The target is a bacterial N-acetyltransferase.

Target sequence: MGVEIRPAVNSDIPELARMVGEMAAYHESIDERVRFDWKEIRAASRWLKLVLERDHHAVWVADHGEGILVGYLWVHLRRLREGYQPPIVGYISHAVLEEHWRGKGLMRQMLDAAYDWFRAKGVDVVTLGVNHRNWGGSAAWYRLGFQDWSHERRLELKPKP

Starting binder: SELSEEEKRELVLKMARLLMAFSRASSRSSFSGGNGGFDSFFFFSYSSAEDFVDDFFDFDKKK

Modelled complex:
């Protein structure tokens, strides 16, 4: 009945890899110019194994029952460039919930576990990036207490005629 | 048997490039389709895939 938030284990890798593939397929479905290398998508289980072995990375899963996953949260430590303080921050790499499971507090539960993990690593600043065009995601992170820190601007130069 | 250290670095390099592709896809797909809350947040914050790989394997060695 309920969804369990817990650390990922190696037996979760097939479901994590499935969600990576579904995300790739989704992006291809909404933008004809997007095409992923599906050999690399299918290899996700191999690099996910490496991720789960790293002690400065951590993954939590939202387990709907018997290892059927409806979301995950992937975080890691990040060393900032020399001269920055603090020199090491927490970073939220991926935060995923399947649509039907959003709005039920599951991401907050995964984040609470990640915050405890960051504190145990001696880190008290947590950062993430959100694309400026992802307004829904940006609003959700504001509701979770994240503040704007910096903005990156981009200009693509046209080729010379 | 287990992958060599060089094979592991190559695998993580491929992972980093995939994460960069997800980040680029998210940037190009910005439209009003709304996600109703949390969605995938694929923002690749390293300046290169190689920087990600270095941080992934050599995190403790940089100090």
């Amino acid at each position: 009945m309920g969804v369990e938030i817990r650390p990922a284990v190696n037996s979760d890798i097939p479901e994590l890899a499935r969600m990576v593939g579904e995300m790739a397929a989704y992006h291809e479905s909404i933008d004809e110019r997007v095409r992923f290398d599906w050999k690399e998508i299918r290899a996700a289980s191999r690099w996910l194994k490496l991720v789960l072995e790293r002690d400065h990375h951590a993954v939590w899963v939202a387990d709907h029952g018997e290892g059927i996953l409806v979301g995950y949260l992937w975080v890691h430590l990040r060393r900032l460039r020399e001269g920055y303080q603090p020199p090491i921050v927490g970073y939220i790499s991926h935060a995923v919930l399947e649509e039907h499971w959003r709005g039920k507090g599951l991401m907050r539960q995964m984040l609470d576990a990640a915050y405890d993990w960051f504190r145990a690593k001696g880190v008290d600043v947590v950062t993430l990036g959100v694309n400026h065009r992802n307004w829904g995601g940006s609003a959700a992170w504001y509701r979770l207490g994240f503040q704007d820190w910096s903005h990156e601007r981009r200009l693509e130069l046209k080729p010379k005629p | 048997s287990e992958l060599s250290e060089e094979e592991k670095r190559e695998l993580v390099l491929k992972m980093a490039r995939l994460l960069m592709a997800f980040s680029r896809a998210s940037s190009r797909s910005s439209f009003s389709g709304g996600n109703g809350g949390f969605d995938s947040f694929f923002f690749f914050s390293y300046s290169s895939a190689e920087d990600f790989v270095d941080d992934f394997f050599d995190f403790d060695k940089k100090k």

Nothing here was measured: every structure and every effect on binding is a computed prediction.

## Round 1

Q: What does D39E/D55E do to the starting binder?

A: Predicted affinity rises. In the binder's strand, E39 gives up a salt bridge to target R102 but pairs backbones with target L97, while nearby G37 pairs with target E99. In the second helix, E55 reaches target R78 and the backbone of R79. Longer side chains may let the binder settle better, though either mutation could be responsible. Both are kept.

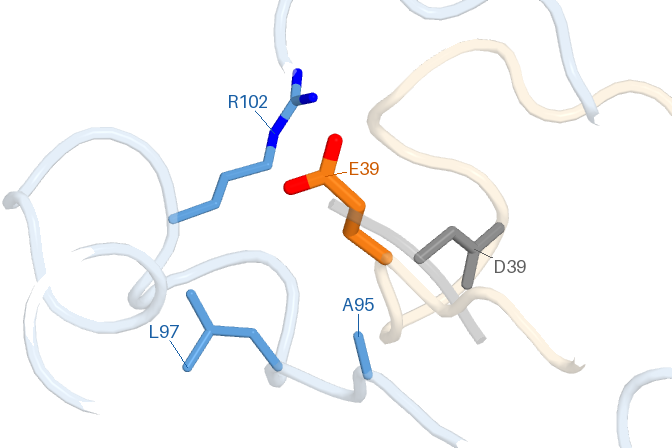
D39E near target A95, L97 and R102, with the old side chain gray, the new one orange and target residues blue. Throughout, dashed lines are the polar contacts of just the one model drawn; the description keeps to bonds found in a majority of the models.

## Round 2

Q: How does M15V/F41L compare with the best design so far?

A: It is expected to hurt. In the first helix, V15 still touches target W47 and W74 but loses V51. L41 keeps its backbone pairing with target A95 but stops packing against A95 and W141. Both smaller side chains may leave gaps, and neither is kept.

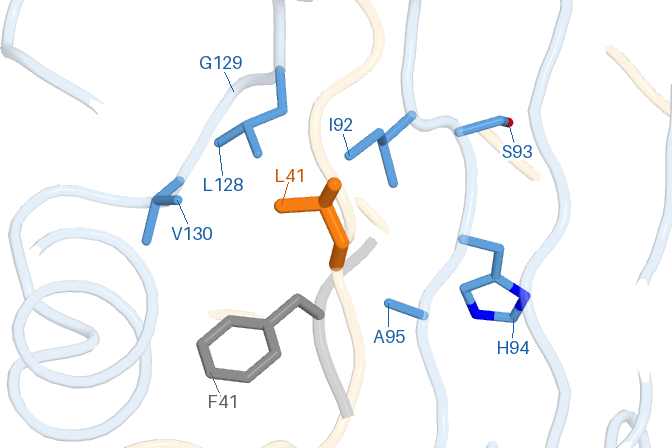
F41L beside target I92, S93, H94 and A95.

## Round 3

Q: What happens with K8I/F31L?

A: The predicted effect is negative, so the pair is dropped. I8 rests on target L50 as lysine did, and residue 31 moves from target G136 to W135. Binder F43 also loses target Y91 and I92, so the cost may lie in the strand.

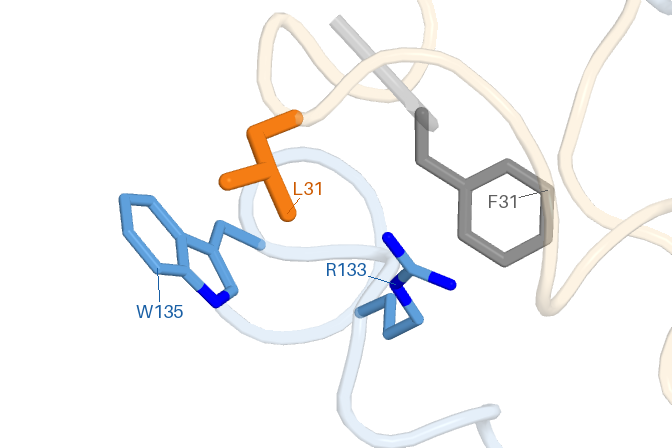
F31L near target R133 and W135, with the old binder overlaid on the new pose.

## Round 4

Q: What comes of L11I/S26Q/F38Y?

A: Predicted affinity increases. I11 keeps leucine's contacts with target R46, W47 and L50, and Q26 stays peripheral. Y38 retains the ring's packing, including target M19, M23 and V96, and adds a hydrogen bond to target E22. The new hydroxyl is a plausible cause, though not tested alone. All three mutations join the best design so far.

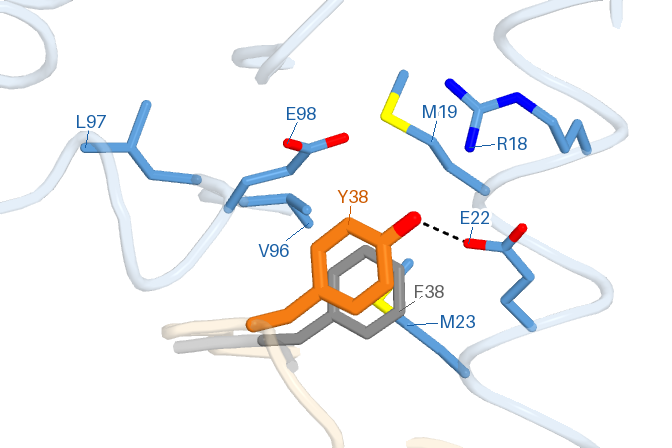
F38Y among target M19, E22, M23, V96 and E98.

## Round 5

Q: How does M15G/N35V/S47Y fare?

A: It is predicted to be harmful and is set aside. G15 gives up most of methionine's packing on target W47, V51 and W74. Loop residue V35 settles against target Y26, while Y47 finds no lasting partner. The binder shifts, breaking salt bridges to target D31 and R102.

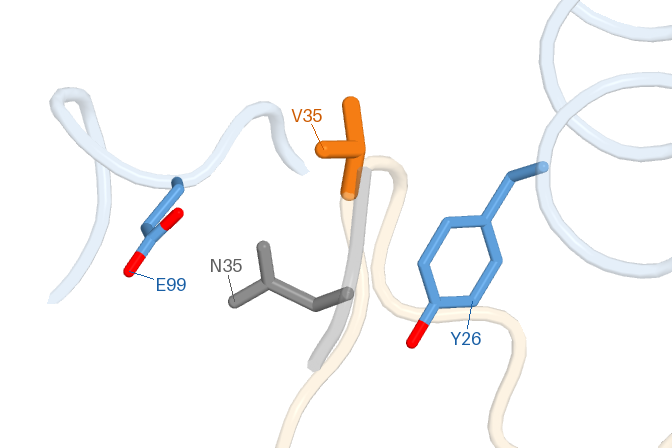
N35V near target Y26 and E99.

## Round 6

Q: What about M15G/L18I/L19M?

A: Predicted affinity is about unchanged, and the best design so far stays. G15 again only grazes target W47. I18 loses W47 but holds target E40 and I41, and M19 keeps target W74. Binder V12 now meets target L50, which may compensate.

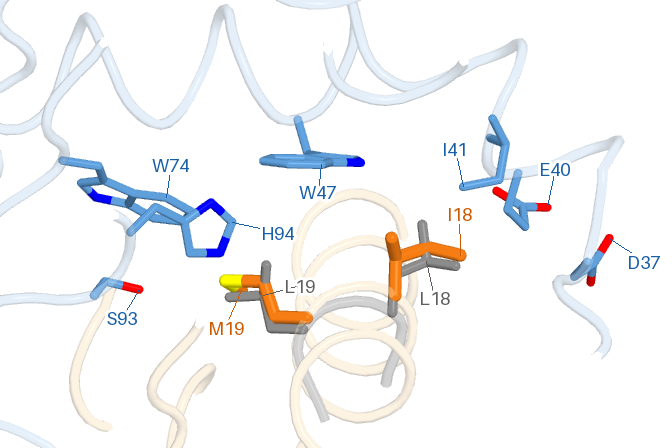
L18I/L19M with target E40, I41, W47 and W74.

## Round 7

Q: What is the effect of M15G/F31S/F42S?

A: Predicted affinity falls, and the set is discarded. G15 sheds packing as before, and residue 31 has no stable contact in either form. F42 lay against target M23, H94 and V96, whereas S42 turns to target S93 and the backbone of I92. The binder moves and loses its pairing with target L97 and E99, suggesting that the ring helps position the strand.

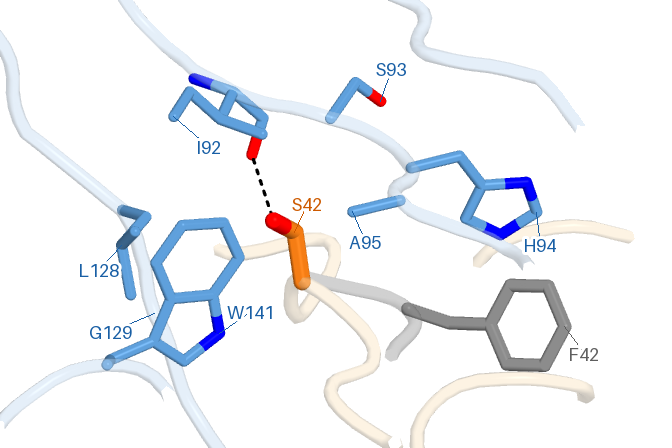
F42S near target I92, S93 and H94.

## Round 8

Q: How does S30L/E39Q/F57K turn out?

A: These mutations are expected to hurt and are not kept. L30 gains target R133, and residue 57 only brushes target R54 either way. Neutral Q39 replaces the salt bridge to target R102 with a hydrogen bond. These modest contact changes do not establish the cause.

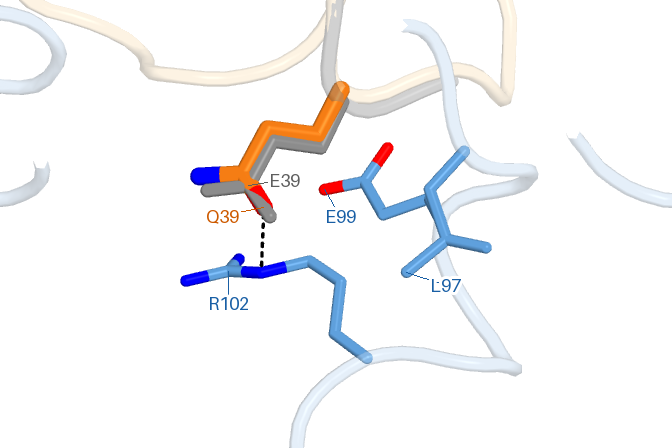
E39Q with target L97, E99 and R102.

## Round 9

Q: What does M15G/G37K do?

A: It is predicted to be harmless, with no gain to carry forward. K37 keeps the backbone pairing with target E99 and forms a salt bridge to target E22, but sits near the like charge of target R18. As G15 loses packing, binder V12 and L19 meet target L50 and W47, perhaps covering for it.

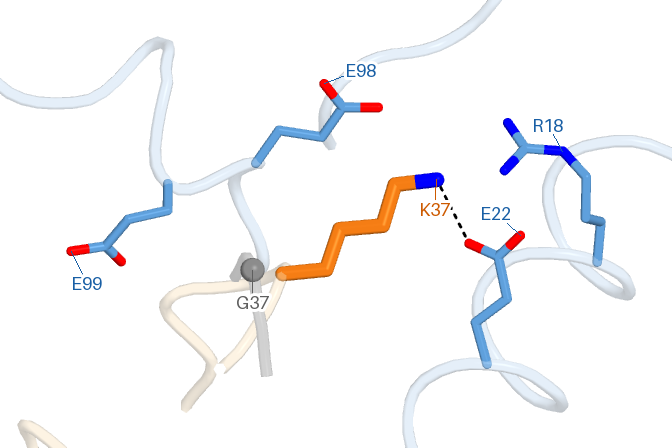
G37K near target R18, E22 and E99.

## Round 10

Q: Where does L18V/F44I/F59V lead?

A: Predicted affinity drops sharply, so none is kept. V18 retains only target I41, and I44 trades a backbone hydrogen bond with target Y91 for packing on G129 and V130. Near the binder's tail, F59 lay against target H56, L77, R78, R79 and I88, but V59 holds nothing steadily. Valine is probably too small there, although the damage may be shared.

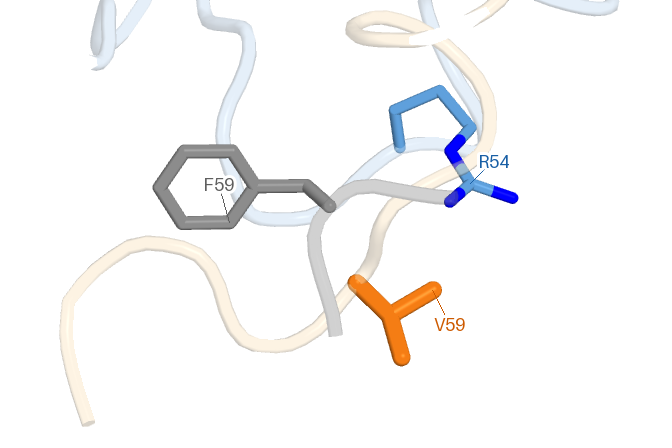
F59V near target R54, with the old binder overlaid on the new pose.

## Round 11

Q: What follows from R28H/F56I?

A: The predicted effect is strongly negative, and the pair is dropped. H28 loses arginine's salt bridge to target D31. In the second helix, I56 still touches target R54 and H57 but no longer reaches L50 and V51. Since that salt bridge also vanished in round 9 without a net cost, the missing ring is the likelier cause.

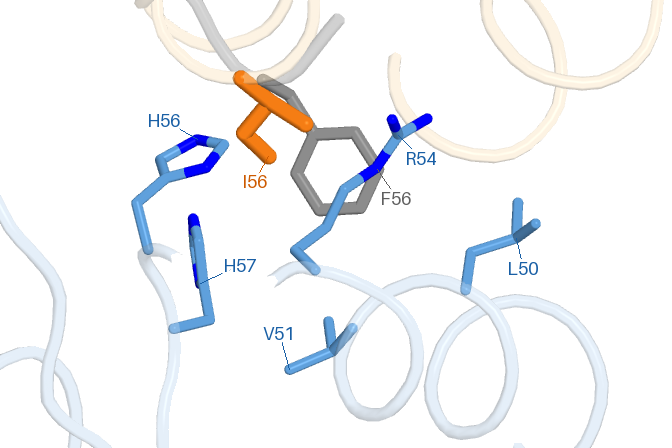
F56I among target L50, V51, R54 and H57.

## Round 12

Q: How does the binder respond to F22L/N35V?

A: Predicted affinity decreases, and neither mutation stays. F22 filled a hydrophobic site formed by target V20, M23, A24, F36 and I41, of which L22 reaches only F36. V35 again meets target Y26, and the binder shifts. An underfilled site could explain this, but V35 also accompanied a shift in round 5.

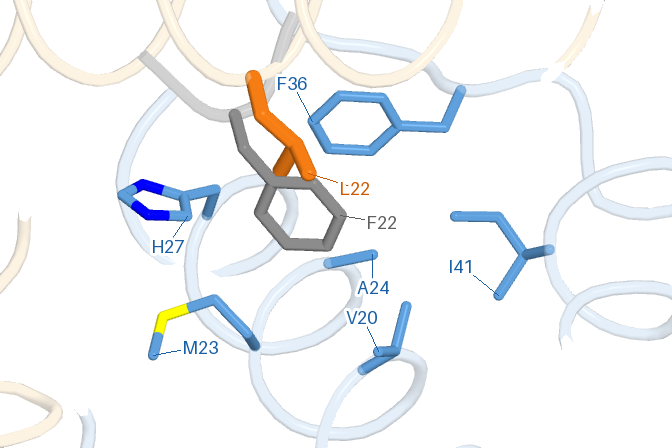
F22L among target V20, M23, A24, F36 and I41.

## Round 13

Q: What is the result of L18N/F22V/E39Q?

A: It is expected to hurt badly and is rejected. Polar N18 leaves target I41 and W47 for the backbone of D37, and V22 merely grazes target V34. As the binder moves, Q39 leaves target L97 and R102 for H27 and N134. Losing hydrophobic bulk at both 18 and 22 probably unseats the first helix.

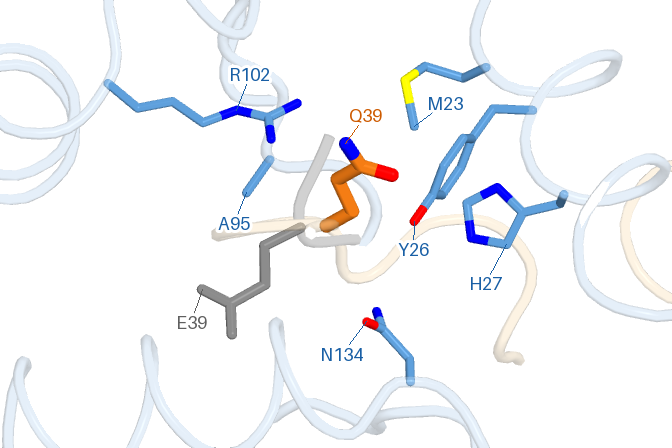
E39Q with target H27, R102 and N134, with the old binder overlaid on the new pose.

## Round 14

Q: What happens with S27K/S29Q/F56G?

A: Predicted affinity falls steeply, and the set is dropped. The binder cannot be placed reliably, so new contacts are unknown. S27 had hydrogen-bonded to target N131, and S29 only skimmed target I30. Glycine removes the F56 ring from target L50 and V51 and may destabilize the second helix, a reading consistent with round 11.

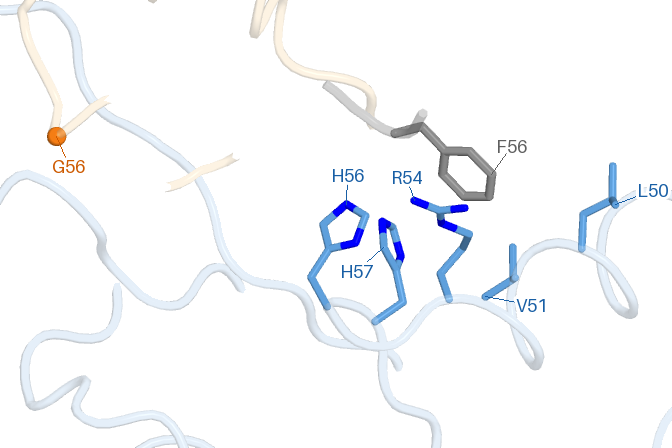
F56G near target L50, V51, R54 and H57, with the variant overlaid on the earlier design's pose.

## Round 15

Q: How does G37K/E39F compare?

A: The predicted effect is neutral, leaving the best design so far in place. K37 again sits between attraction to target E22 and repulsion from R18. F39 loses the salt bridge to target R102 but still packs on it and pairs with the backbone of target L97. The negative charge thus seems dispensable, at least alongside K37.

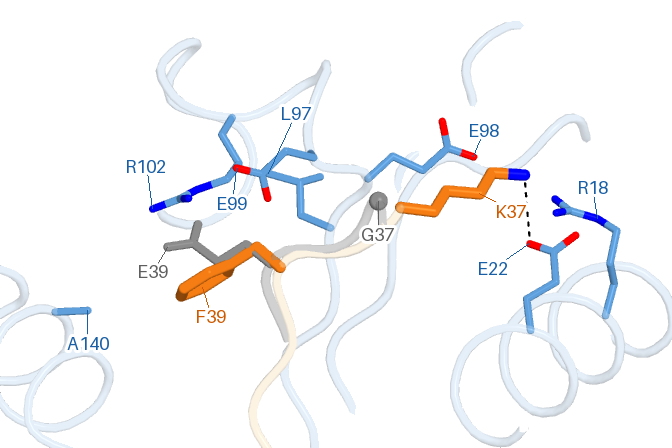
G37K/E39F with target R18, E22, L97 and R102.

## Round 16

Q: What does S45E/Y46G do in the loop after the strand?

A: It is predicted to be harmful and is not adopted. S45 hydrogen-bonded to target R78 and Y91, while E45 hardly meets R78 despite their opposite charges. G46 loses tyrosine's packing on target H76, and the binder shifts. Close fit may matter more here than charge.

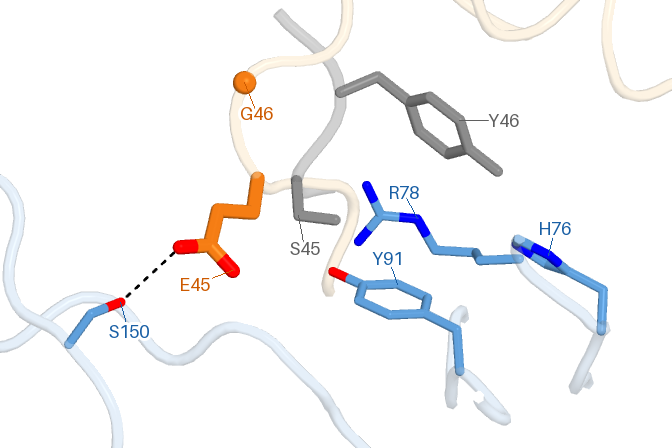
S45E/Y46G near target H76, R78 and Y91.

## Round 17

Q: What comes of Y38F/F42S/F59W?

A: Predicted affinity decreases, so the set is discarded. F38 loses the hydrogen bond to target E22 and moves to a patch including target M107, A140 and W141. S42 again turns toward target I92 and S93, and the binder shifts. W59 preserves phenylalanine's contacts, which points suspicion at the strand mutations.

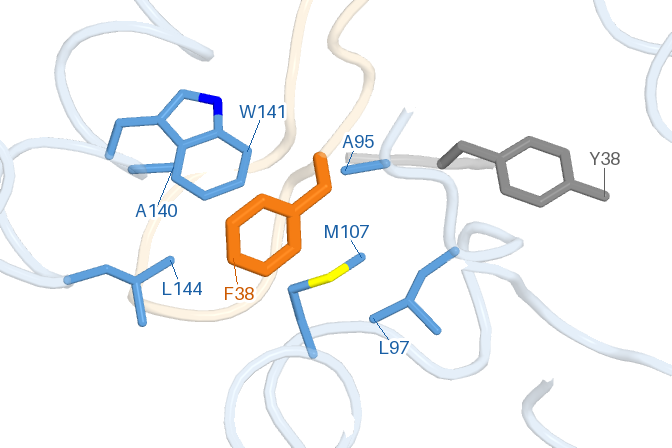
Y38F near target M107, A140, W141 and L144, with the old binder overlaid on the new pose.

## Round 18

Q: How does L18W/A21V/E55P fare?

A: The predicted effect is strongly negative, no dependable pose emerges, and none is kept. Larger side chains may crowd target E40, I41 and W47 at position 18 and target F36 at 21. Proline removes E55's reach to target R78 and R79 and may distort the second helix.

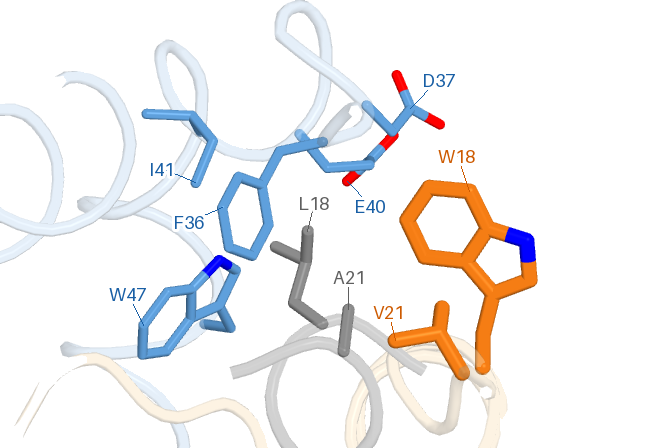
L18W/A21V near target F36, E40, I41 and W47, with the variant overlaid on the earlier design's pose.

## What this target wants

The best design overall comes from round 4. It carries L11I/S26Q/F38Y/D39E/D55E and has a confidently modelled interface, with higher predicted affinity than the start.

Final binder: SELSEEEKREIVLKMARLLMAFSRAQSRSSFSGGNGGYESFFFFSYSSAEDFVDEFFDFDKKK

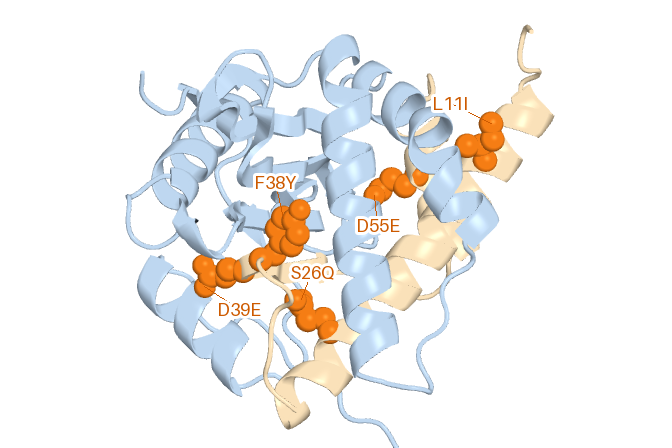
The final complex, with the target pale blue, the binder pale orange and side chains that differ from the start as orange spheres.

Mutations always came in groups, so advice on single positions is inferred. The predictions favor large aromatic side chains at binder position 22, against target V20, M23 and I41, at 56, against target L50 and V51, and at 59, against target L77 and I88. They also favor a medium hydrophobic side chain at 18.

In the strand, they favor backbone pairing along the target stretch from S93 to E99, supported by phenylalanines at 41 to 43 and by Y38 bonding to target E22. Glutamate suits 39 and 55, while S45 and Y46 secure the loop against target H76, R78 and Y91. Positions 15, 37 and 39 tolerate change in some combinations.

The predictions argue against shrinking the aromatic anchors, trading Y38 and F42 for side chains that let the strand slip, and putting a polar or very bulky residue at 18 or a helix breaker at 55 or 56.